# Fitting a minibinder to two helices of an acetyltransferase

The surface covered by this binder was formed mainly by two helices of a GCN5-related N-acetyltransferase from Actinomycetes. A short helix near the N-terminus offered alanine and valine beside a glutamine and an aspartate. A longer helix presented mostly small side chains, along with a glutamate and a tryptophan.

Target sequence: MRIERASAQDVDGLADVLLDCVAGGASVGFLDTLTQAEAVAWWSGALAQPDTLTWVARDGGRVVGAVRLLLVANPNGTHRAEVAKLLVHRDARGRGCAGKLLDALEEAARELNRTLLILDTHTGSPAEGLYERRGWKRVGTVEDYATTPDGGLIATTFMSIRL

Starting sequence of the 85-residue minibinder: QEYEFTVIVDRNEAGDVVVLQVNAFVKGHYNPGDLSPASLYIRLRRAPGATRYEIEFVVLYAKSDELAERVLALGEEAIEEVNAQ

Modelled complex:
């Protein structure tokens, strides 16, 4: 399994990962009505945004995971960045994929002098435990922050790490 | 509403696949959860021995017919530029 920077070649593979995660109930900003065309459009736009970096995990030629680093543009926030869209296709779970994606992201964050990282994640999700084991600290939990893909309200845990 | 358009051309290492991404953005708008107002994704492939790239598949999303026409026109222009090289 290789970790690489995403390119436009990866948009259809990234759309498949997003659709798989949403179909599996992940609360990643989308409802279960998400179409392939919308997923492609979202990733196409995301990869074109300035001040963002995206990694893919490849299993052979197949994209099976993603993570994004969002660089804060405000002059008073050039020391921080946000982590978003940590996604792993169900076929690639349990193989250390998320950890490898985060390793690449954190290395790039250090190189860019982004020493404070912040994220939010579904409260009680496996991702929350992964972040804790990697040294991320809980900042707080906000009830009813997001919806599940089927429209139910869930809590979100905000977390941070100093690199 | 003021829109800004981007065109990305990306070639794989082997050179037989070219991806074109045409996106519309609302000027000055930043919200990571929002869909692009229009997005056109085209994969082009050149068969072994061929001189031209052919469309393998196309995905289009657009909020309006006007935006769809804009991104399609940019996509067609980009295909012509790729095949003129």

All structures and binding outcomes described here came from computation, not from measurement.

The binder laid a four-stranded sheet across both helices. Its D10, V19 and R43 faced the short helix, around target A8, Q9 and D12, while its N23, S39, V59 and Y61 faced the long one, which included target A37 through A48. Each variant made one substitution in the incumbent, the best design up to that point.

## Strand 3 and the loop before it

The first variant, S39N, replaced a binder serine on strand 3 that rested against target A41 and hydrogen-bonded to target S44. It ranked worse than the starting design, which remained the incumbent. The variant could not be placed on the target with confidence, so its contacts were unknown. Asparagine may have been too large for a spot so close to the helix.

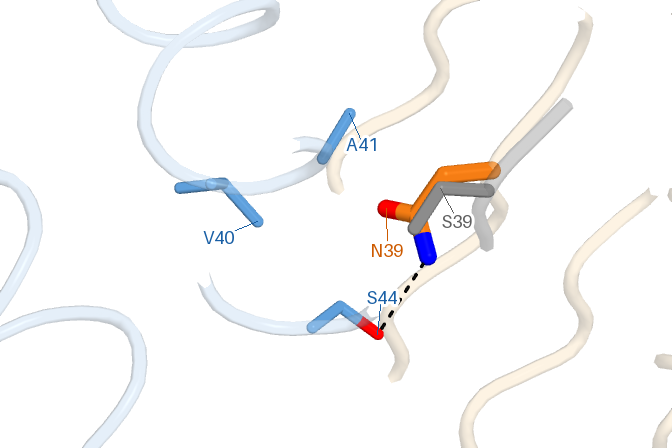
S39N beside target V40, A41 and S44, with the old side chain in gray, the new one in orange and target residues in blue. The close-ups each come from a single predicted structure, whose polar contacts are dashed; only those that persist from model to model count as bonds in the text.

In the preceding loop, S36P changed a serine that had no consistent contact with the target. The variant was predicted to bind far better and became the incumbent. Proline sat against target A41, although binder D10 lost its hydrogen bond to target S7 and binder Q21 lost one to the backbone of target S44. The likely benefit was new nonpolar contact with the long helix. Proline also stiffens loops, but the contacts could not show whether that mattered.

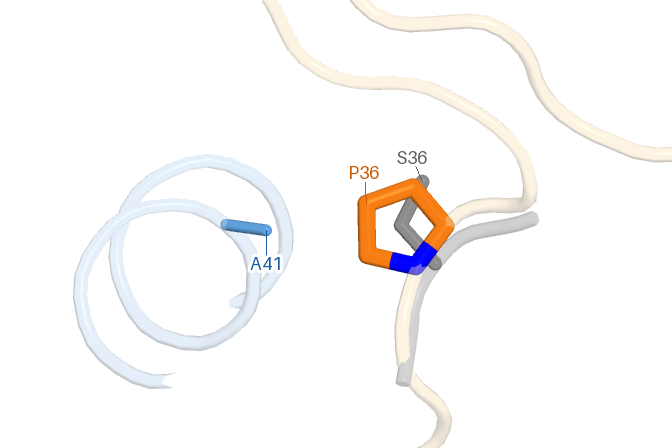
S36P, shown with target A41.

## Strand 1 and the rim

D10N swapped an acid for its amide on strand 1. The aspartate lay against target A8 and hydrogen-bonded to target Q9 through both its backbone and its side chain. Predicted affinity decreased sharply. Asparagine kept the A8 contact but lost the bonds to Q9, and nearby binder N12 also lost touch with that glutamine. Since the two side chains are almost the same size, the loss probably reflected the carboxylate's charge and its strength as a hydrogen-bond acceptor.

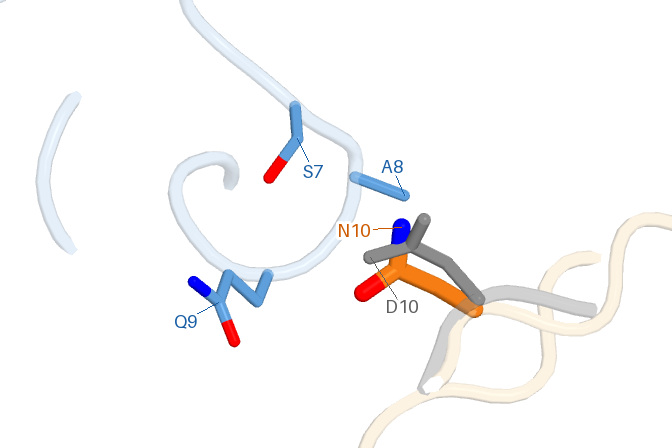
D10N next to target S7, A8 and Q9.

Y30L replaced a loop tyrosine that leaned on target Q49, just past the long helix. The ranking hardly moved, and the incumbent kept its tyrosine. Leucine only grazed Q49, which suggested that this peripheral contact contributed little.

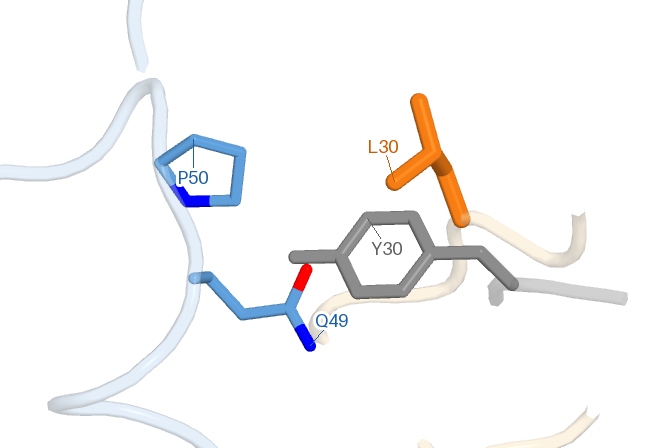
Y30L with target Q49 and P50.

On strand 4, L60Y enlarged a residue that only brushed target A37. This variant ranked lower. Tyrosine made no more of A37 than leucine had, but contacts changed at the short helix. Binder D10 altered its hydrogen bonding to target Q9, binder V18 met that glutamine while N12 left it, and binder Q21 came away from target A8. The larger ring may have disturbed the sheet's fit indirectly, as its own contacts did not explain the result.

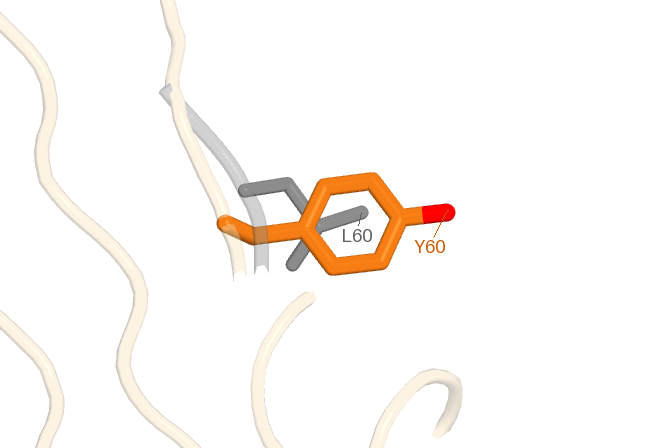
L60Y, with no target residue near enough to draw.

## The loop beside the target's tryptophan

L35I changed the shape of a hydrophobic loop residue that touched target E38, A41 and W42. The substitution was predicted to stabilize the complex and was carried forward alongside S36P. Isoleucine kept E38 and W42 but gave up A41, and binder Q21 and N23 lost their hydrogen bonds to the side chain of target S44. The contacts offered no clear reason for the gain, though branching closer to the backbone may have suited the loop.

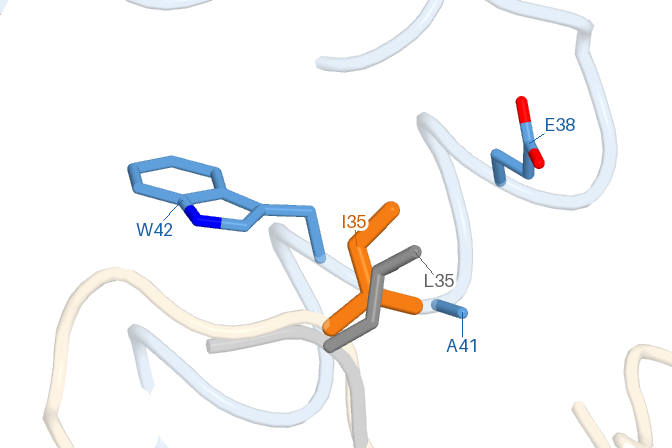
L35I among target E38, A41 and W42.

## Strand 1 at the short helix

D10S shortened the binder aspartate that touched target A8 and hydrogen-bonded to target Q9. It was predicted to bind worse than the new incumbent. Serine made only marginal contact with A8 and no bonds to Q9. Binder Q21 and N23 regained their bonds to the side chain of target S44 but lost other contacts. As with asparagine, the missing Q9 bonds were the likely cost.

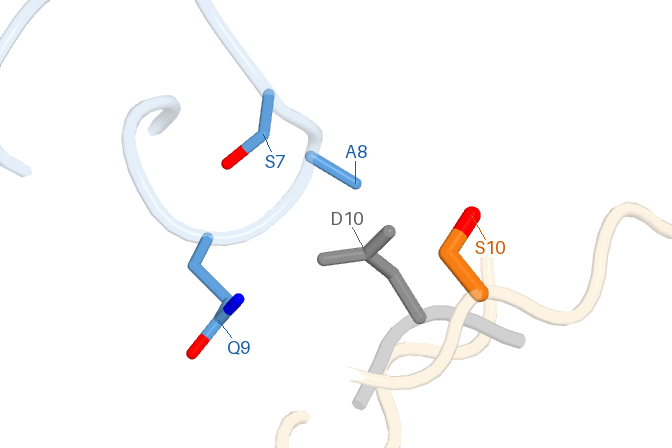
D10S alongside target S7, A8 and Q9.

D10Y put an aromatic ring in place of the same aspartate, with its A8 contact and Q9 bonds. The variant ranked far lower. Tyrosine spread across target S7, A8 and Q9 and hydrogen-bonded to S7, but made no such bond to Q9. Binder N12 and R43 also lost their contacts with that glutamine. Every replacement for D10 had given up its Q9 bonds, and broader contact apparently could not make up for them.

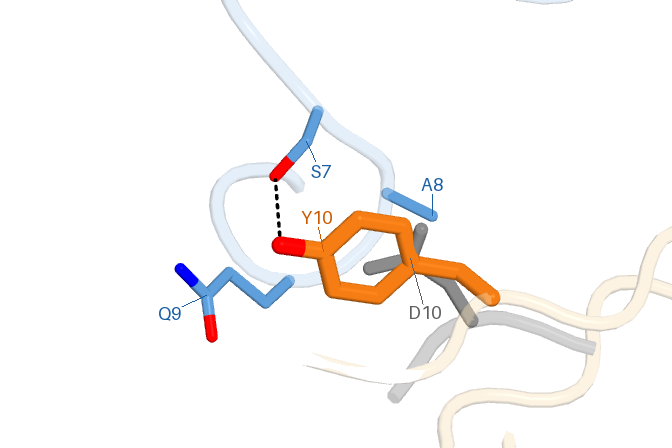
D10Y, drawn with target S7, A8 and Q9.

## The tyrosines on the sheet

Y61R replaced a strand 4 tyrosine that covered target A37, E38 and A41. It was predicted to destabilize the complex substantially. Arginine reached the same residues but formed no salt bridge with E38, despite their opposite charges. The binder shifted on the target, losing the side-chain bond from D10 to target Q9, the N12 contact with Q9, and the bond from N23 to the backbone of target S44. The flat ring may have seated the sheet in a way that a flexible, charged chain could not.

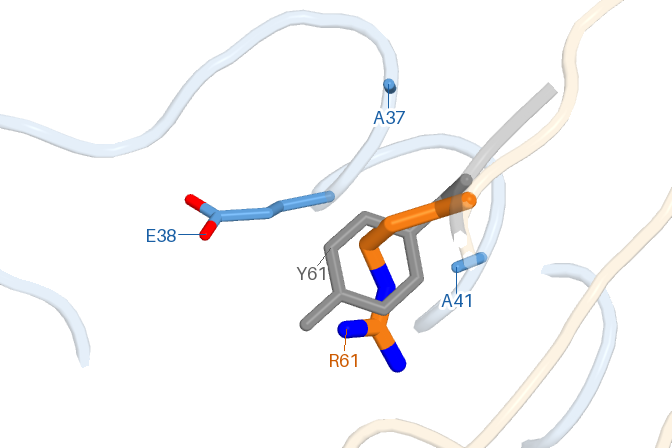
Y61R opposite target A37, E38 and A41.

Y41L altered a strand 3 residue that bridged the helices. Its ring touched target V11 and V40, and its hydroxyl bonded to target D12 and the backbone of target A8. Predicted affinity decreased, so tyrosine stayed. Leucine preserved the valine contacts but could not form the hydrogen bonds, suggesting that the hydroxyl, the ring's longer reach, or both were useful.

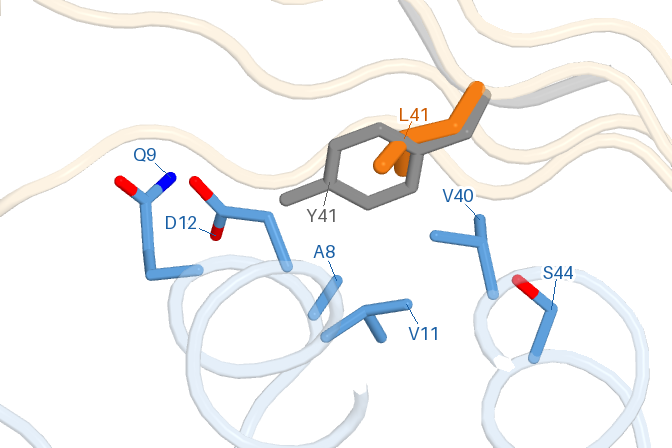
Y41L with target residues including A8, V11, D12 and V40.

## Around the middle of the long helix

P36L exchanged the loop proline that rested on target A41 for leucine. Predicted binding was about the same, and proline was retained. Leucine touched target S44 and G45 instead. Binder Q21 and S39 gained hydrogen bonds to S44, while binder N23 and F25 lost contacts with the helix. Because leucine served about as well, the earlier gain over serine probably owed more to nonpolar contact than to proline's rigidity.

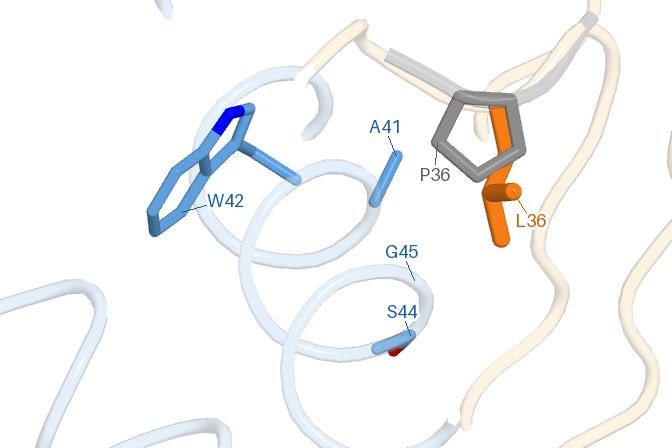
P36L near target A41, W42, S44 and G45.

On strand 2, Q21L replaced a glutamine that touched target A8 and S44 but made no hydrogen bond to either in the incumbent. The variant ranked higher and became the incumbent. Leucine kept those contacts and also reached target V11. Binder I8 and F25 settled against target A48, and binder N23 regained its bond to the S44 side chain, while binder Y41, R43 and F57 gave up some interactions with the short helix. A hydrophobic side chain probably suited this space between the helices better than an amide with no partner on the target.

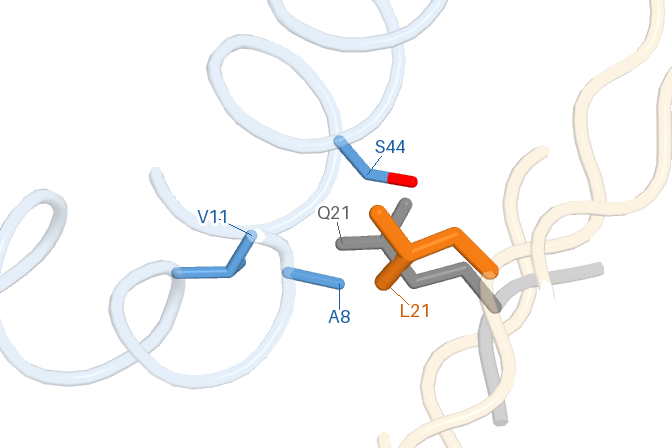
Q21L amid target A8, V11 and S44.

## The loop between strands 2 and 3

N31D introduced a negative charge at a loop position with no lasting target contact. Predicted affinity was essentially unchanged, and the substitution was not kept. Aspartate found no steady partner either, consistent with a position outside the interface.

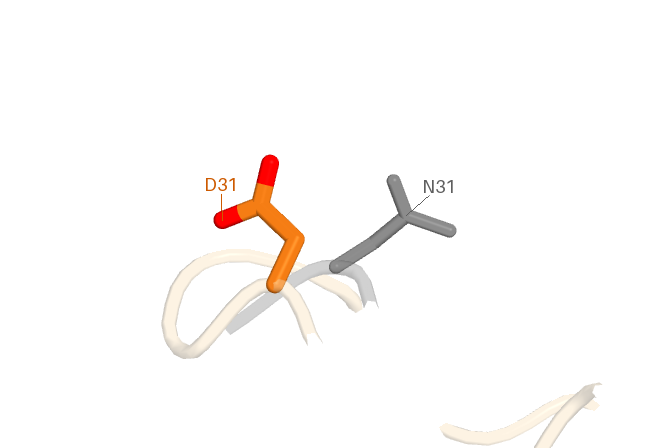
N31D, with no target residue close enough to appear.

G33Y added a large side chain to a loop glycine whose backbone hydrogen-bonded to target W42. It ranked about level with the incumbent, which stayed in place. The backbone bond survived, and tyrosine also touched target L70 and hydrogen-bonded to target E82. These additions may have been offset by the cost of ordering the side chain or of losing glycine's backbone freedom.

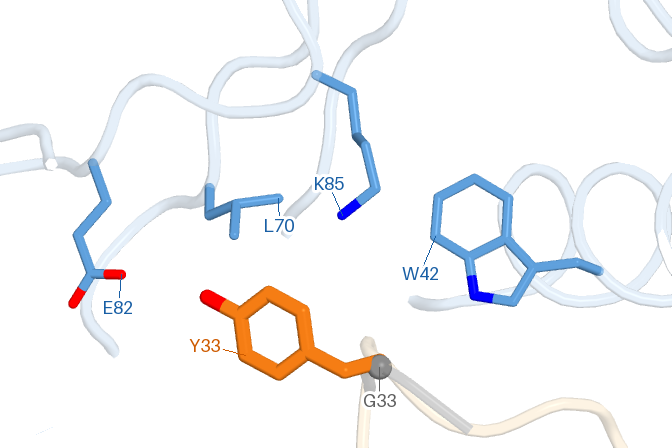
G33Y with target W42, L70, E82 and K85.

Next door, D34A removed the charge from a residue that just skimmed target W42. The variant was predicted to bind about equally well, and aspartate remained. Alanine made similarly faint contact, so the carboxylate appeared to add little.

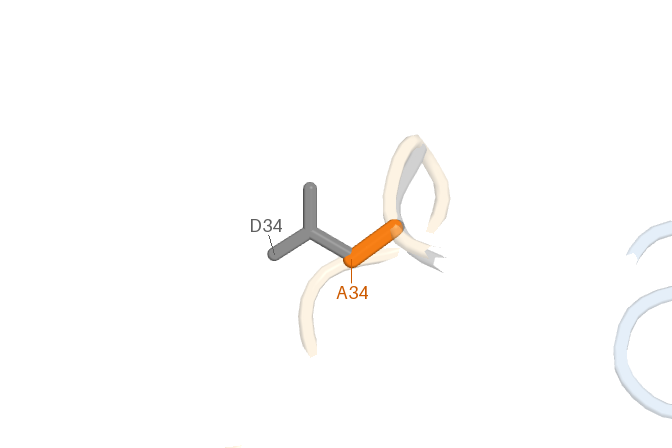
D34A, without any target residue in drawing range.

## The charged pair at the short helix

R43V replaced the strand 3 arginine that formed a salt bridge with target D12. The ranking stayed much the same, and so the incumbent was retained. Valine made no consistent contact with the target. The salt bridge may have offered little net benefit, as often happens when water can satisfy both charges.

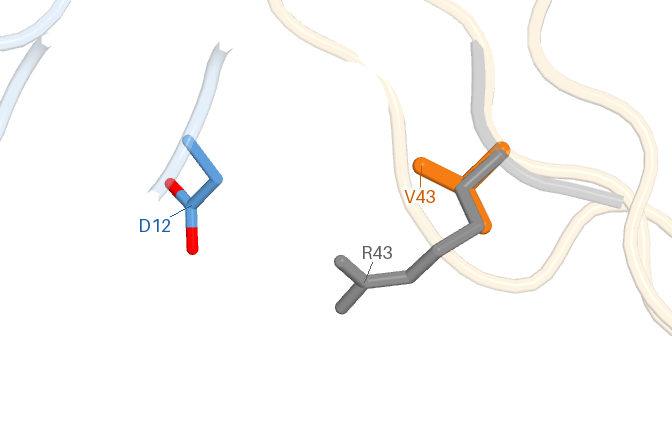
R43V across from target D12.

## What this surface asked of a binder

The best design combined S36P, L35I and Q21L. It ranked far better than the start, and its interface was predicted with confidence.

Final sequence: QEYEFTVIVDRNEAGDVVVLLVNAFVKGHYNPGDIPPASLYIRLRRAPGATRYEIEFVVLYAKSDELAERVLALGEEAIEEVNAQ

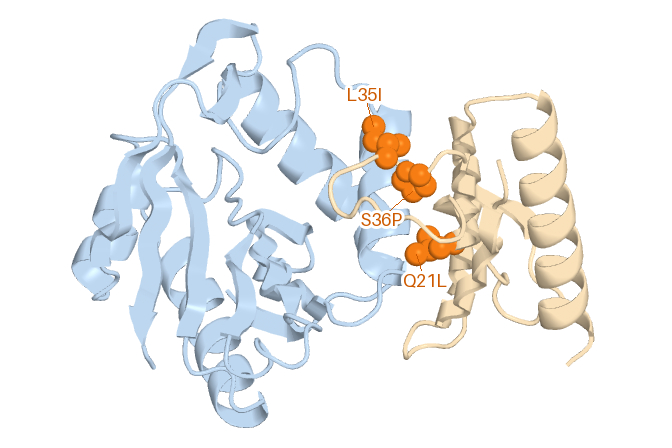
The final complex, with the target in pale blue, the binder in pale orange and the side chains that differ from the start as orange spheres.

The predictions favored a largely nonpolar binder face with a specific polar anchor. That anchor was aspartate at position 10, hydrogen-bonded to target Q9. Between the helices, they favored leucine at 21 against target A8, V11 and S44, and tyrosine at 41 across target V11 and V40. Along the long helix, they favored tyrosine at 61, a small serine at 39, isoleucine at 35 beside target W42, and a nonpolar residue at 36, where proline and leucine did about equally well.

The changes to avoid, by these predictions, were asparagine, serine or tyrosine at binder position 10, arginine at 61, leucine at 41, and the larger side chains tried at 39 and 60. Positions 30, 31, 33, 34 and 43 tolerated the substitutions tested. Overall, the predictions favored a close fit to the two helices over extra contacts at the rim.